A phenylalanine on a helix of the target, a monooxygenase from Pseudomonadota, stood out at this site: both chains of the starting antibody Fv gathered around its ring. None of these binders was made or assayed, and all structures and binding effects were computed.

Target sequence: MGFVIAQVNYDSDFQDGVARPDKIKTAEKRTEIPGFLWKIWLRDENAKRGGGLFLFKDRPSAEAWLAARANQTFHSAYSNITVELFDVDEELSRVSQAPLDAAAA

Starting design: VH: EVQLVQSGAEVKKPGESLKISCKGSGYNVNQRWLGWVRQMPGKGLEWMGMIYVGLGVTRYSPSFQGQVTISADKSITTAYLQWSSLKASDTAMYYCARMHDAPGSVVLDPWGQGTLVTVSS VL: DIVMTQTPLSSPVTLGQPASISCRSSQSVVNEYGYTFLSWLQQRPGQPPRLLIYKVSNRFSGVPDRFSGSGAGTDFTLKISRVEAEDVGVYYCMQGLQAPFTFGGGTKVEIK

Predicted complex (target, then binder):
Amino acid sequence: MGFVIAQVNYDSDFQDGVARPDKIKTAEKRTEIPGFLWKIWLRDENAKRGGGLFLFKDRPSAEAWLAARANQTFHSAYSNITVELFDVDEELSRVSQAPLDAAAA
Amino acid sequence: EVQLVQSGAEVKKPGESLKISCKGSGYNVNQRWLGWVRQMPGKGLEWMGMIYVGLGVTRYSPSFQGQVTISADKSITTAYLQWSSLKASDTAMYYCARMHDAPGSVVLDPWGQGTLVTVSS
Amino acid sequence: DIVMTQTPLSSPVTLGQPASISCRSSQSVVNEYGYTFLSWLQQRPGQPPRLLIYKVSNRFSGVPDRFSGSGAGTDFTLKISRVEAEDVGVYYCMQGLQAPFTFGGGTKVEIK
């Protein structure tokens, strides 16, 4: 049982009216999620698509996050929100220099 | 066409187990939340909980936590609601509904046709 | 839990006359982005519920324009401008801001 990526994708027109400082606060709160290691925030404004890649230390942490954050999935300014969980192939990912050890704390 | 088709009506005795089903089609069932709602005879609607069908991740209403089990079989796009020991007070109509996500909304659409569960001695 | 309170419990109306249904939430159902998580369902006799209105005032596909929703914060209204025989049934408001998602107690619309 090793690292898990939660891949989140959605539609967005990026017109939600939320200021950049408030979005930075949201990003800071992600670091408080149990078992969370890091997130890559994704955007394609021309295609009106967004998403995130969340690295969790294990599958139970990722599943607990999804269950606890169900309201957030519905609360966002986004639509067609999907979540997939992938086990990380750790050997291949380390060979290609994935930052699996980014969080010391 | 988006559809939710539920299993048929059940007549049971107190203490028996039961598992009812809800099969979704016409949309990406495995990437959506599906909710269960109870309607007791002559009463209103009560949200029981939901499941992310493709991952089996659940969220329960506190009133139903430990009273029922919500589960799914993603290979047949089917969610289940299960009791290990039925009580007469479980007599109700049970609906499943897709939890529709649009910007800034949580809605239940479509609904299954309902499964009437009657528990009597 | 957010408690949803509907009034009236029963609304007998003459065909062709308006009906108005009130829903009040025990706390705000607006999120940090300003979205209001309030929907209305219709349950005709012997049928499952169906979605009428979401996001306070957005009519769902196939819902006649005689149905309209309004409100803000904690106070919401569903109006039927000219009640038809097919509108008989029970109407529910629902909040989707936080789990457990909760419904109003229902308002029965009937022809007198």

That phenylalanine was F74. Numbering ran sequentially along each chain, not by an antibody scheme. Each trial was built on the baseline, the best design up to that point, and changes were carried forward only where stated.

## Trial 1: CDR-L3

The light chain changed from A to L at position 99, where the backbone had hydrogen-bonded to target N71. The predicted effect was neutral. Leucine rested against N71 without that bond, possibly an even trade.

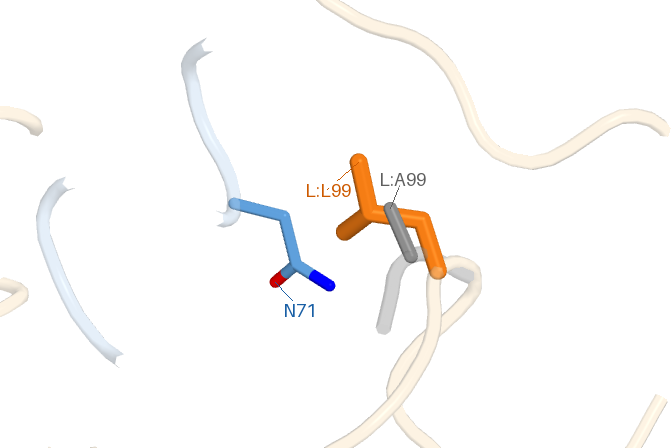
Light-chain A to L at position 99 beside target N71, with the old side chain gray, the new one orange and the target blue. Here and below, any dashes link polar atoms that lie close in one sampled model; a bond that most other predictions lack is treated as absent in the text.

## Trial 2: CDR-H3 and CDR-L1

Heavy-chain S to E at position 105 accompanied light-chain N to R at position 31 and Y to I at position 35. On the target, the serine had grazed F74, the asparagine had hydrogen-bonded to the H75 backbone, and the tyrosine had covered A77. The combination underperformed in silico.

Glutamate found no lasting partner, arginine only brushed target N71 and H75, and isoleucine met S76. Light-chain F37 also lost its packing against target F74 and H75. That loosening may have mattered, but no single change could be blamed.

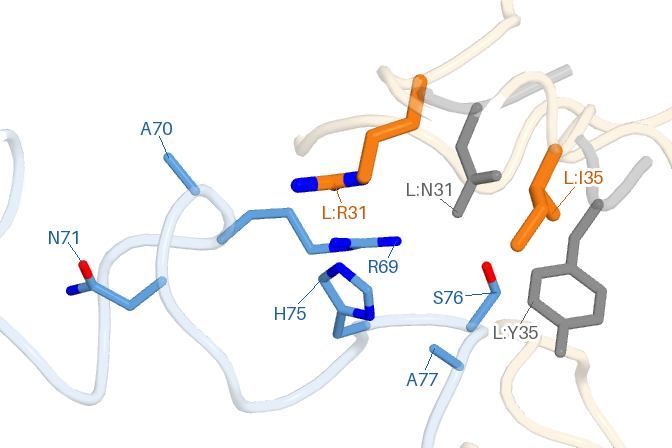
Light-chain N to R at position 31 and Y to I at position 35, near target N71, H75, S76 and A77.

## Trial 3: CDR-L3

Light-chain F to L at position 101 replaced a ring that lay against target F74. The prediction came out level with the baseline. Leucine made no persistent target contact, suggesting that the original ring contributed little or that shifts nearby compensated.

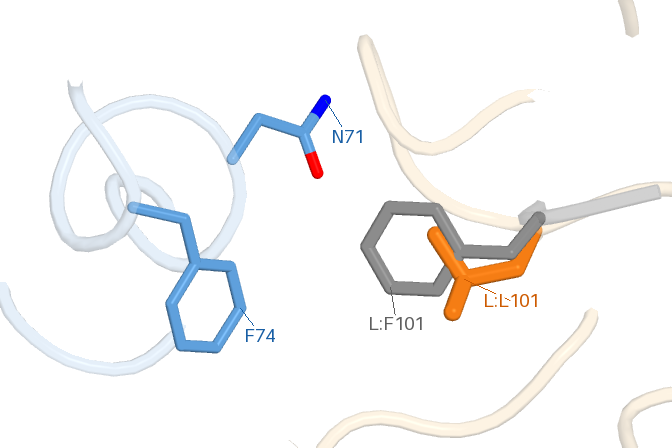
Light-chain F to L at position 101, with target N71 and F74.

## Trial 4: CDR-H3

The heavy chain went from D to H at position 101, where aspartate had hydrogen-bonded to the target's I81 backbone. Modelled binding was about the same. Histidine bonded to the backbone of target T73, F74 and Y78 and packed against T73, F74 and I81. The cost of stripping water from these polar groups may have cancelled the gain.

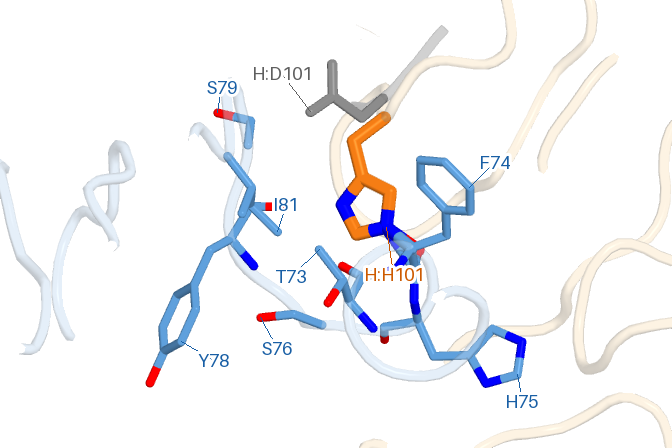
Heavy-chain D to H at position 101, among target T73, F74, Y78 and I81.

## Trial 5: CDR-L3

The change was light-chain L to I at position 97. Leucine had engaged target H75 through packing and a backbone hydrogen bond. Neither design came out ahead in the prediction. Isoleucine only skimmed target N71 and H75, so leucine's contacts appeared dispensable.

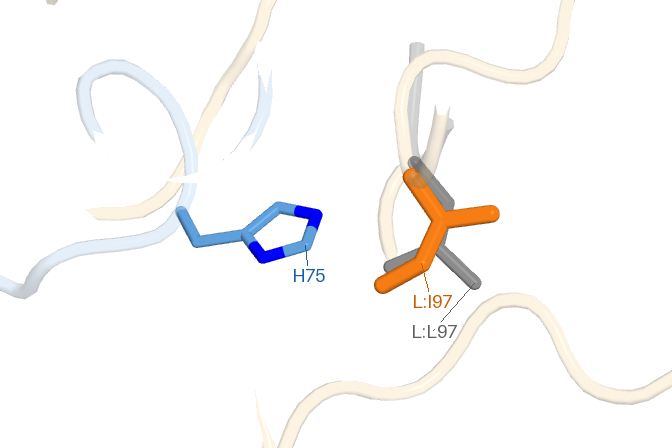
Light-chain L to I at position 97, next to target H75.

## Trial 6: CDR-L3

The same partner of target H75 was replaced again, by light-chain L to H at position 97. This variant roughly matched the baseline in silico. Histidine made only glancing contact with target A70 through T73, again suggesting a tolerant position.

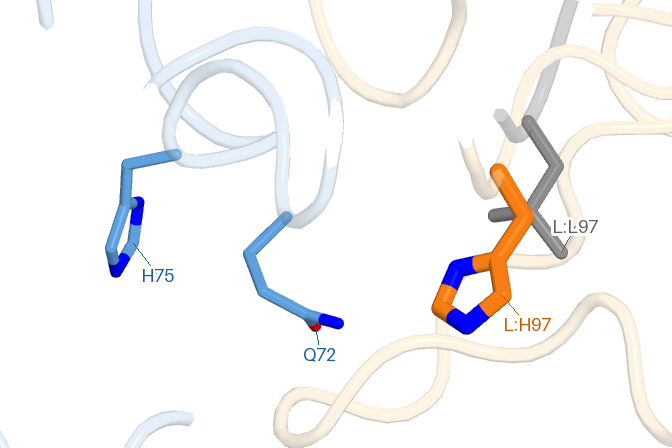
Light-chain L to H at position 97, with target Q72 and H75.

## Trial 7: CDR-H1, CDR-H3 and CDR-L3

Heavy-chain Q to K at position 31 and A to L at position 102 came with light-chain F to W at position 101. On the target, glutamine had leaned on T82, alanine had brushed Y78 and S79, and phenylalanine had met F74. The design came out ahead in the prediction and became the baseline, with all three changes.

Lysine kept the T82 contact and added a salt bridge to target E84. Tryptophan packed against F74, which leucine only grazed, and heavy-chain S105 gained a backbone-to-backbone hydrogen bond with F74. The charge pair and the larger ring were both plausible contributors, but this trial did not separate them.

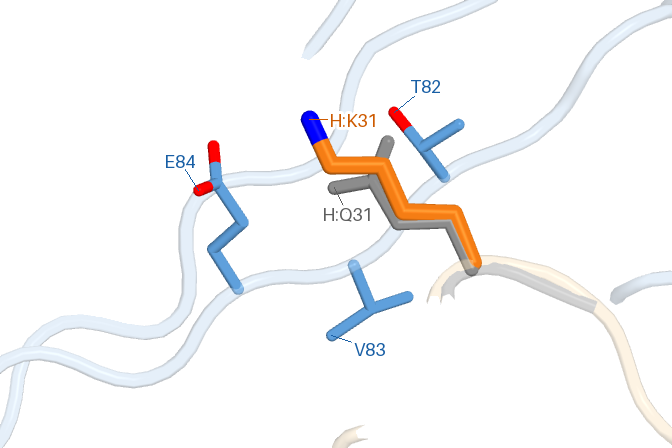
Heavy-chain Q to K at position 31, alongside target T82, V83 and E84.

## Trial 8: CDR-H2, CDR-H3 and CDR-L1

Heavy-chain R to Y at position 59 and L to T at position 102 joined light-chain F to Y at position 37. Arginine had hydrogen-bonded to the target backbone at A67 and A68, leucine had grazed F74, and phenylalanine had rested on H75. The net predicted effect was negligible.

Heavy-chain Y59 met target A70, and threonine brushed S79. Light-chain Y37 bonded to the backbone of target F74 and H75, while heavy-chain G104 and S105 lost their backbone bonds. Gains and losses seemed to balance.

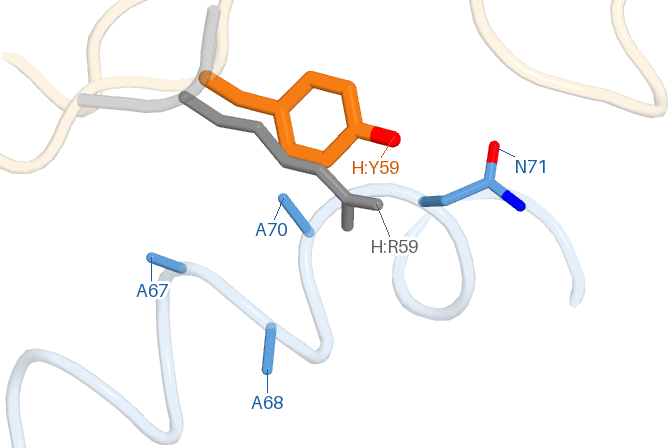
Heavy-chain R to Y at position 59, near target A67, A68, A70 and N71.

## Trial 9: CDR-H2

Heavy-chain V to L at position 57 lengthened a side chain seated against target E63, L66 and A67. The variant was far less likely to bind, by the model. Leucine kept E63 and L66 but lost A67, and heavy-chain M50 and S105 lost contacts with target F74. The extra bulk probably fitted poorly against the helix and disturbed neighbouring contacts.

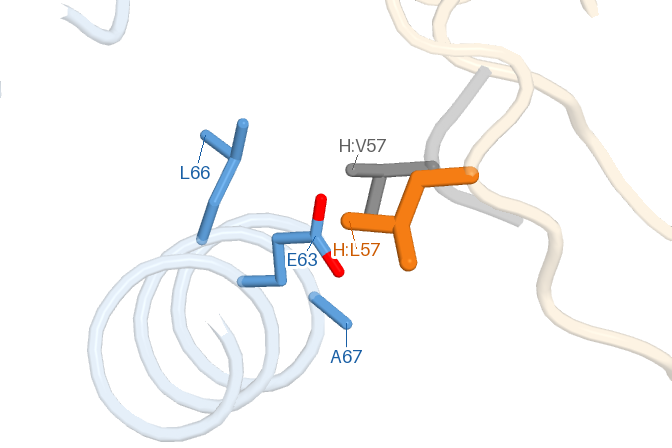
Heavy-chain V to L at position 57, facing target E63, L66 and A67.

## Trial 10: CDR-L3

Light-chain A to L at position 99 recurred, on a baseline where alanine scarcely reached target N71. The predicted effect was positive, and the change was carried forward.

Leucine packed against N71, and the backbone bond from light-chain L97 moved from target H75 to N71. Heavy-chain D101 and P103 gained packing against target S79 and Y78, respectively. Unlike in trial 1, alanine had no hydrogen bond to give up, which may explain why the same change fared differently.

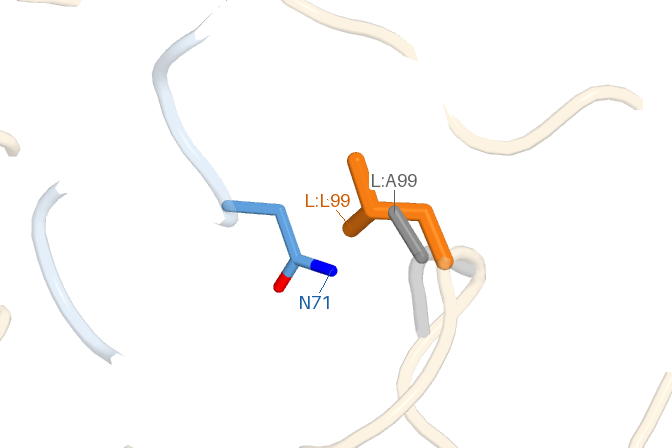
Light-chain A to L at position 99, beside target N71.

## Trial 11: CDR-H3

The heavy chain changed from V to I at position 106, which flanked target F74. This design came out behind in the prediction. Isoleucine still touched F74, but packing was lost between heavy-chain P103 and target Y78, and between light-chain W101 and target N71. Even one added carbon may have crowded the neighbours.

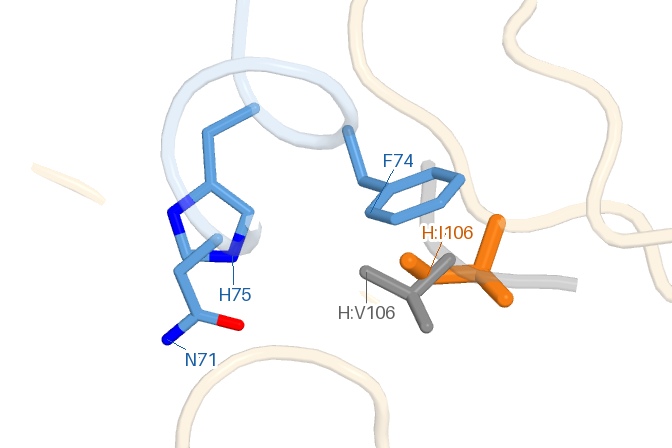
Heavy-chain V to I at position 106, with target N71, F74 and H75.

## Trial 12: CDR-H1

Heavy-chain N to D at position 28 altered a residue with no regular target contact. The prediction hardly moved. Aspartate also lacked a partner, so its charge was probably too distant to matter.

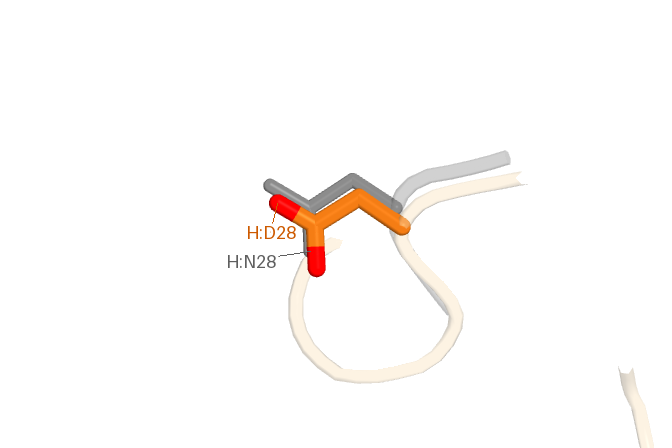
Heavy-chain N to D at position 28, with no target residue close enough to draw.

## Trial 13: CDR-H3

The heavy chain went from S to L at position 105, whose backbone bonded to that of target F74. The predicted effect was negative. The bond survived, although heavy-chain D101 lost its packing against target S79. The contacts explained little; perhaps a small residue better suited the loop's shape.

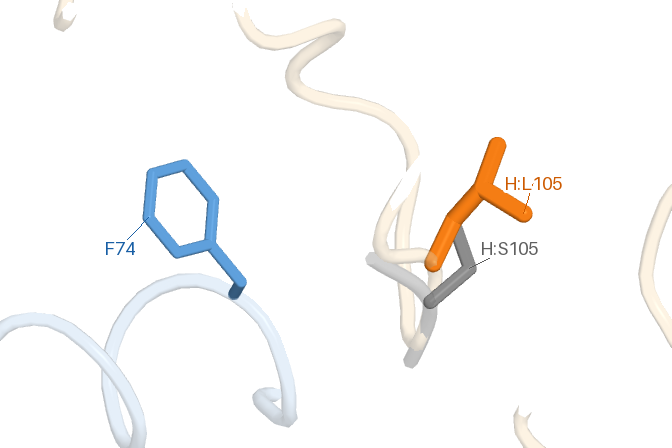
Heavy-chain S to L at position 105, next to target F74.

## Trial 14: CDR-H2

The change was heavy-chain Y to L at position 52. Tyrosine had spanned target L66 and V83 and hydrogen-bonded to the V83 backbone. In silico, the variant underperformed by a wide margin. Leucine retained only the V83 packing, and heavy-chain W33 lost target L66. Bridging helix and strand likely depended on tyrosine's reach and hydroxyl.

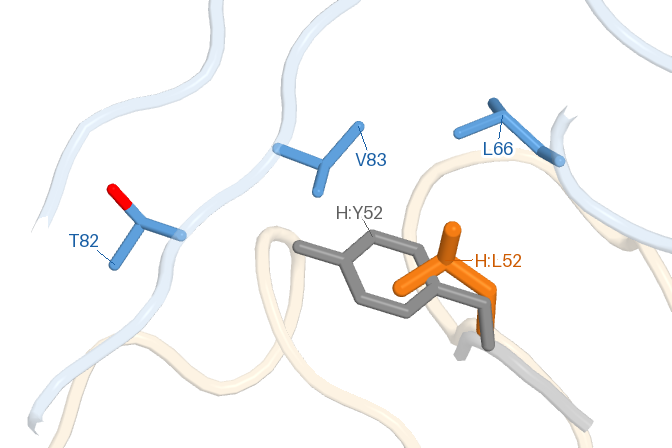
Heavy-chain Y to L at position 52, near target L66, T82 and V83.

## Trial 15: CDR-L3

Light-chain W to Q at position 101 replaced a ring that lay against target N71 and F74 and hydrogen-bonded to N71. The predicted effect was strongly negative. Glutamine, though able to donate hydrogen bonds, held no stable contact. Since leucine had been tolerated in trial 3, the cost probably reflected contacts particular to tryptophan, or a polar group in a hydrophobic spot.

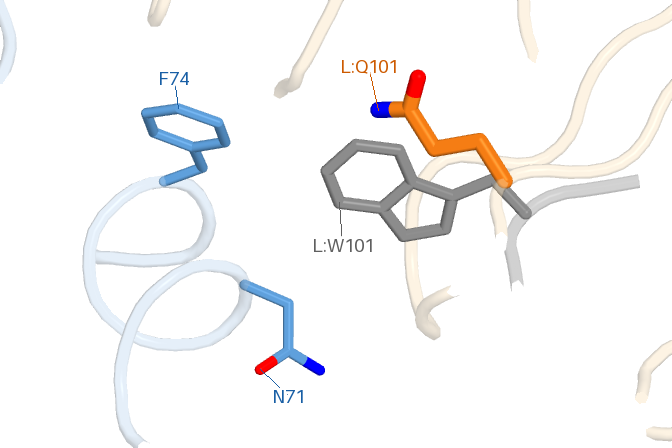
Light-chain W to Q at position 101, with target N71 and F74.

## Trial 16: CDR-H1 and CDR-H3

The heavy chain took W to F at position 33, S to T at position 105 and V to I at position 106. All three old residues had contacted target F74, and tryptophan had also covered L66 and A70. The design came out far behind in the prediction.

The antibody shifted on the target. Phenylalanine kept only L66 and A70, threonine had no lasting contact, and isoleucine brushed N71. Heavy-chain M50 and M99 also lost target F74. Disruption of the pocket around that ring was the likely cause, though only the isoleucine had been tried alone.

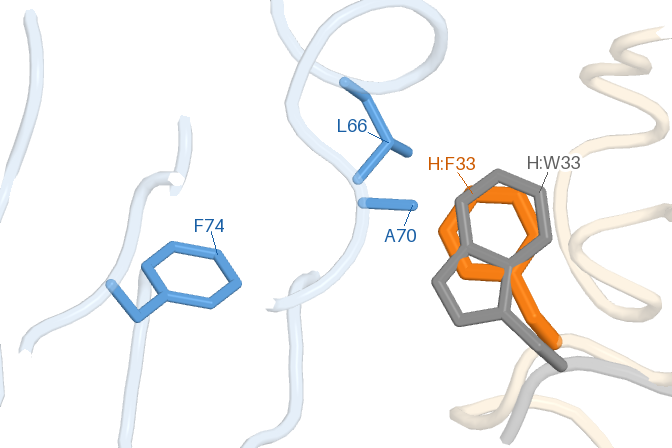
Heavy-chain W to F at position 33, facing target L66, A70 and F74.

## Trial 17: CDR-H2

Heavy-chain L to V at position 55 shortened a side chain touching target L85. The variant was about as likely to bind, by the model. Valine kept L85 and also met target E63 and L66, suggesting that either hydrophobic residue fitted.

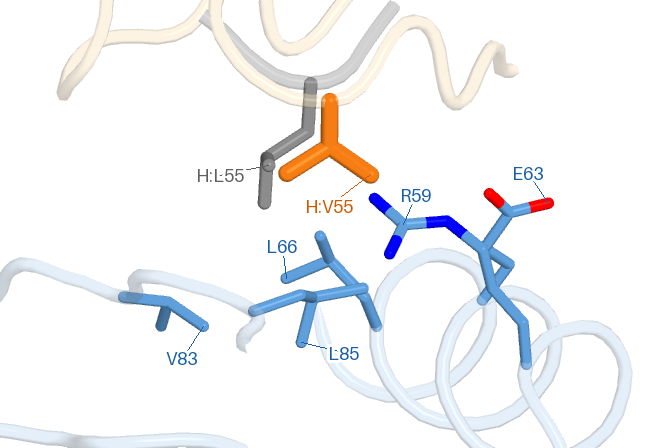
Heavy-chain L to V at position 55, among target E63, L66, V83 and L85.

## The final design

The best design was that of trial 10, carrying heavy-chain K31 and L102 and light-chain L99 and W101. It far outperformed the start in silico, with moderate confidence in the predicted interface.

Final design: VH: EVQLVQSGAEVKKPGESLKISCKGSGYNVNKRWLGWVRQMPGKGLEWMGMIYVGLGVTRYSPSFQGQVTISADKSITTAYLQWSSLKASDTAMYYCARMHDLPGSVVLDPWGQGTLVTVSS VL: DIVMTQTPLSSPVTLGQPASISCRSSQSVVNEYGYTFLSWLQQRPGQPPRLLIYKVSNRFSGVPDRFSGSGAGTDFTLKISRVEAEDVGVYYCMQGLQLPWTFGGGTKVEIK

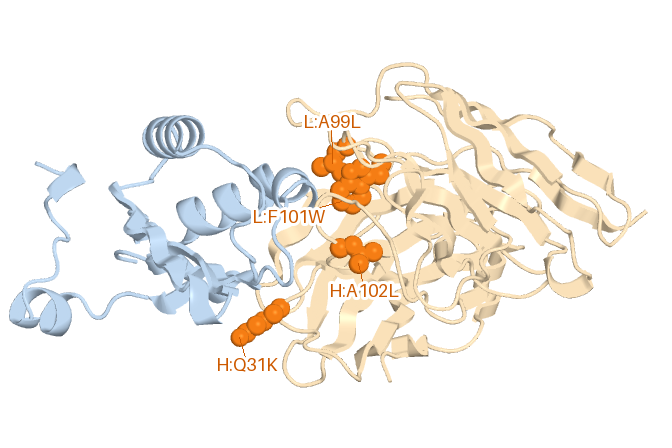
The final complex, with the target pale blue, the binder pale orange and side chains that differ from the start as orange spheres.

The predictions favored a close hydrophobic pocket around target F74, built from heavy-chain W33, M50, M99 and V106 and light-chain W101. With that tryptophan present, they preferred leucine at light-chain position 99, against target N71. They also favored heavy-chain Y52 bridging target L66 and V83, a compact valine at heavy-chain position 57, and a small serine at heavy-chain position 105. A positive charge at heavy-chain position 31 suited target E84, although its benefit was never isolated.

The changes to avoid, by the model, were added bulk at heavy-chain positions 57, 105 and 106, and loss of the rings of heavy-chain Y52 or light-chain W101. Heavy-chain positions 28, 55 and 101 and light-chain position 97 tolerated the substitutions tried, and extra hydrogen bonds alone did not ensure better predicted binding.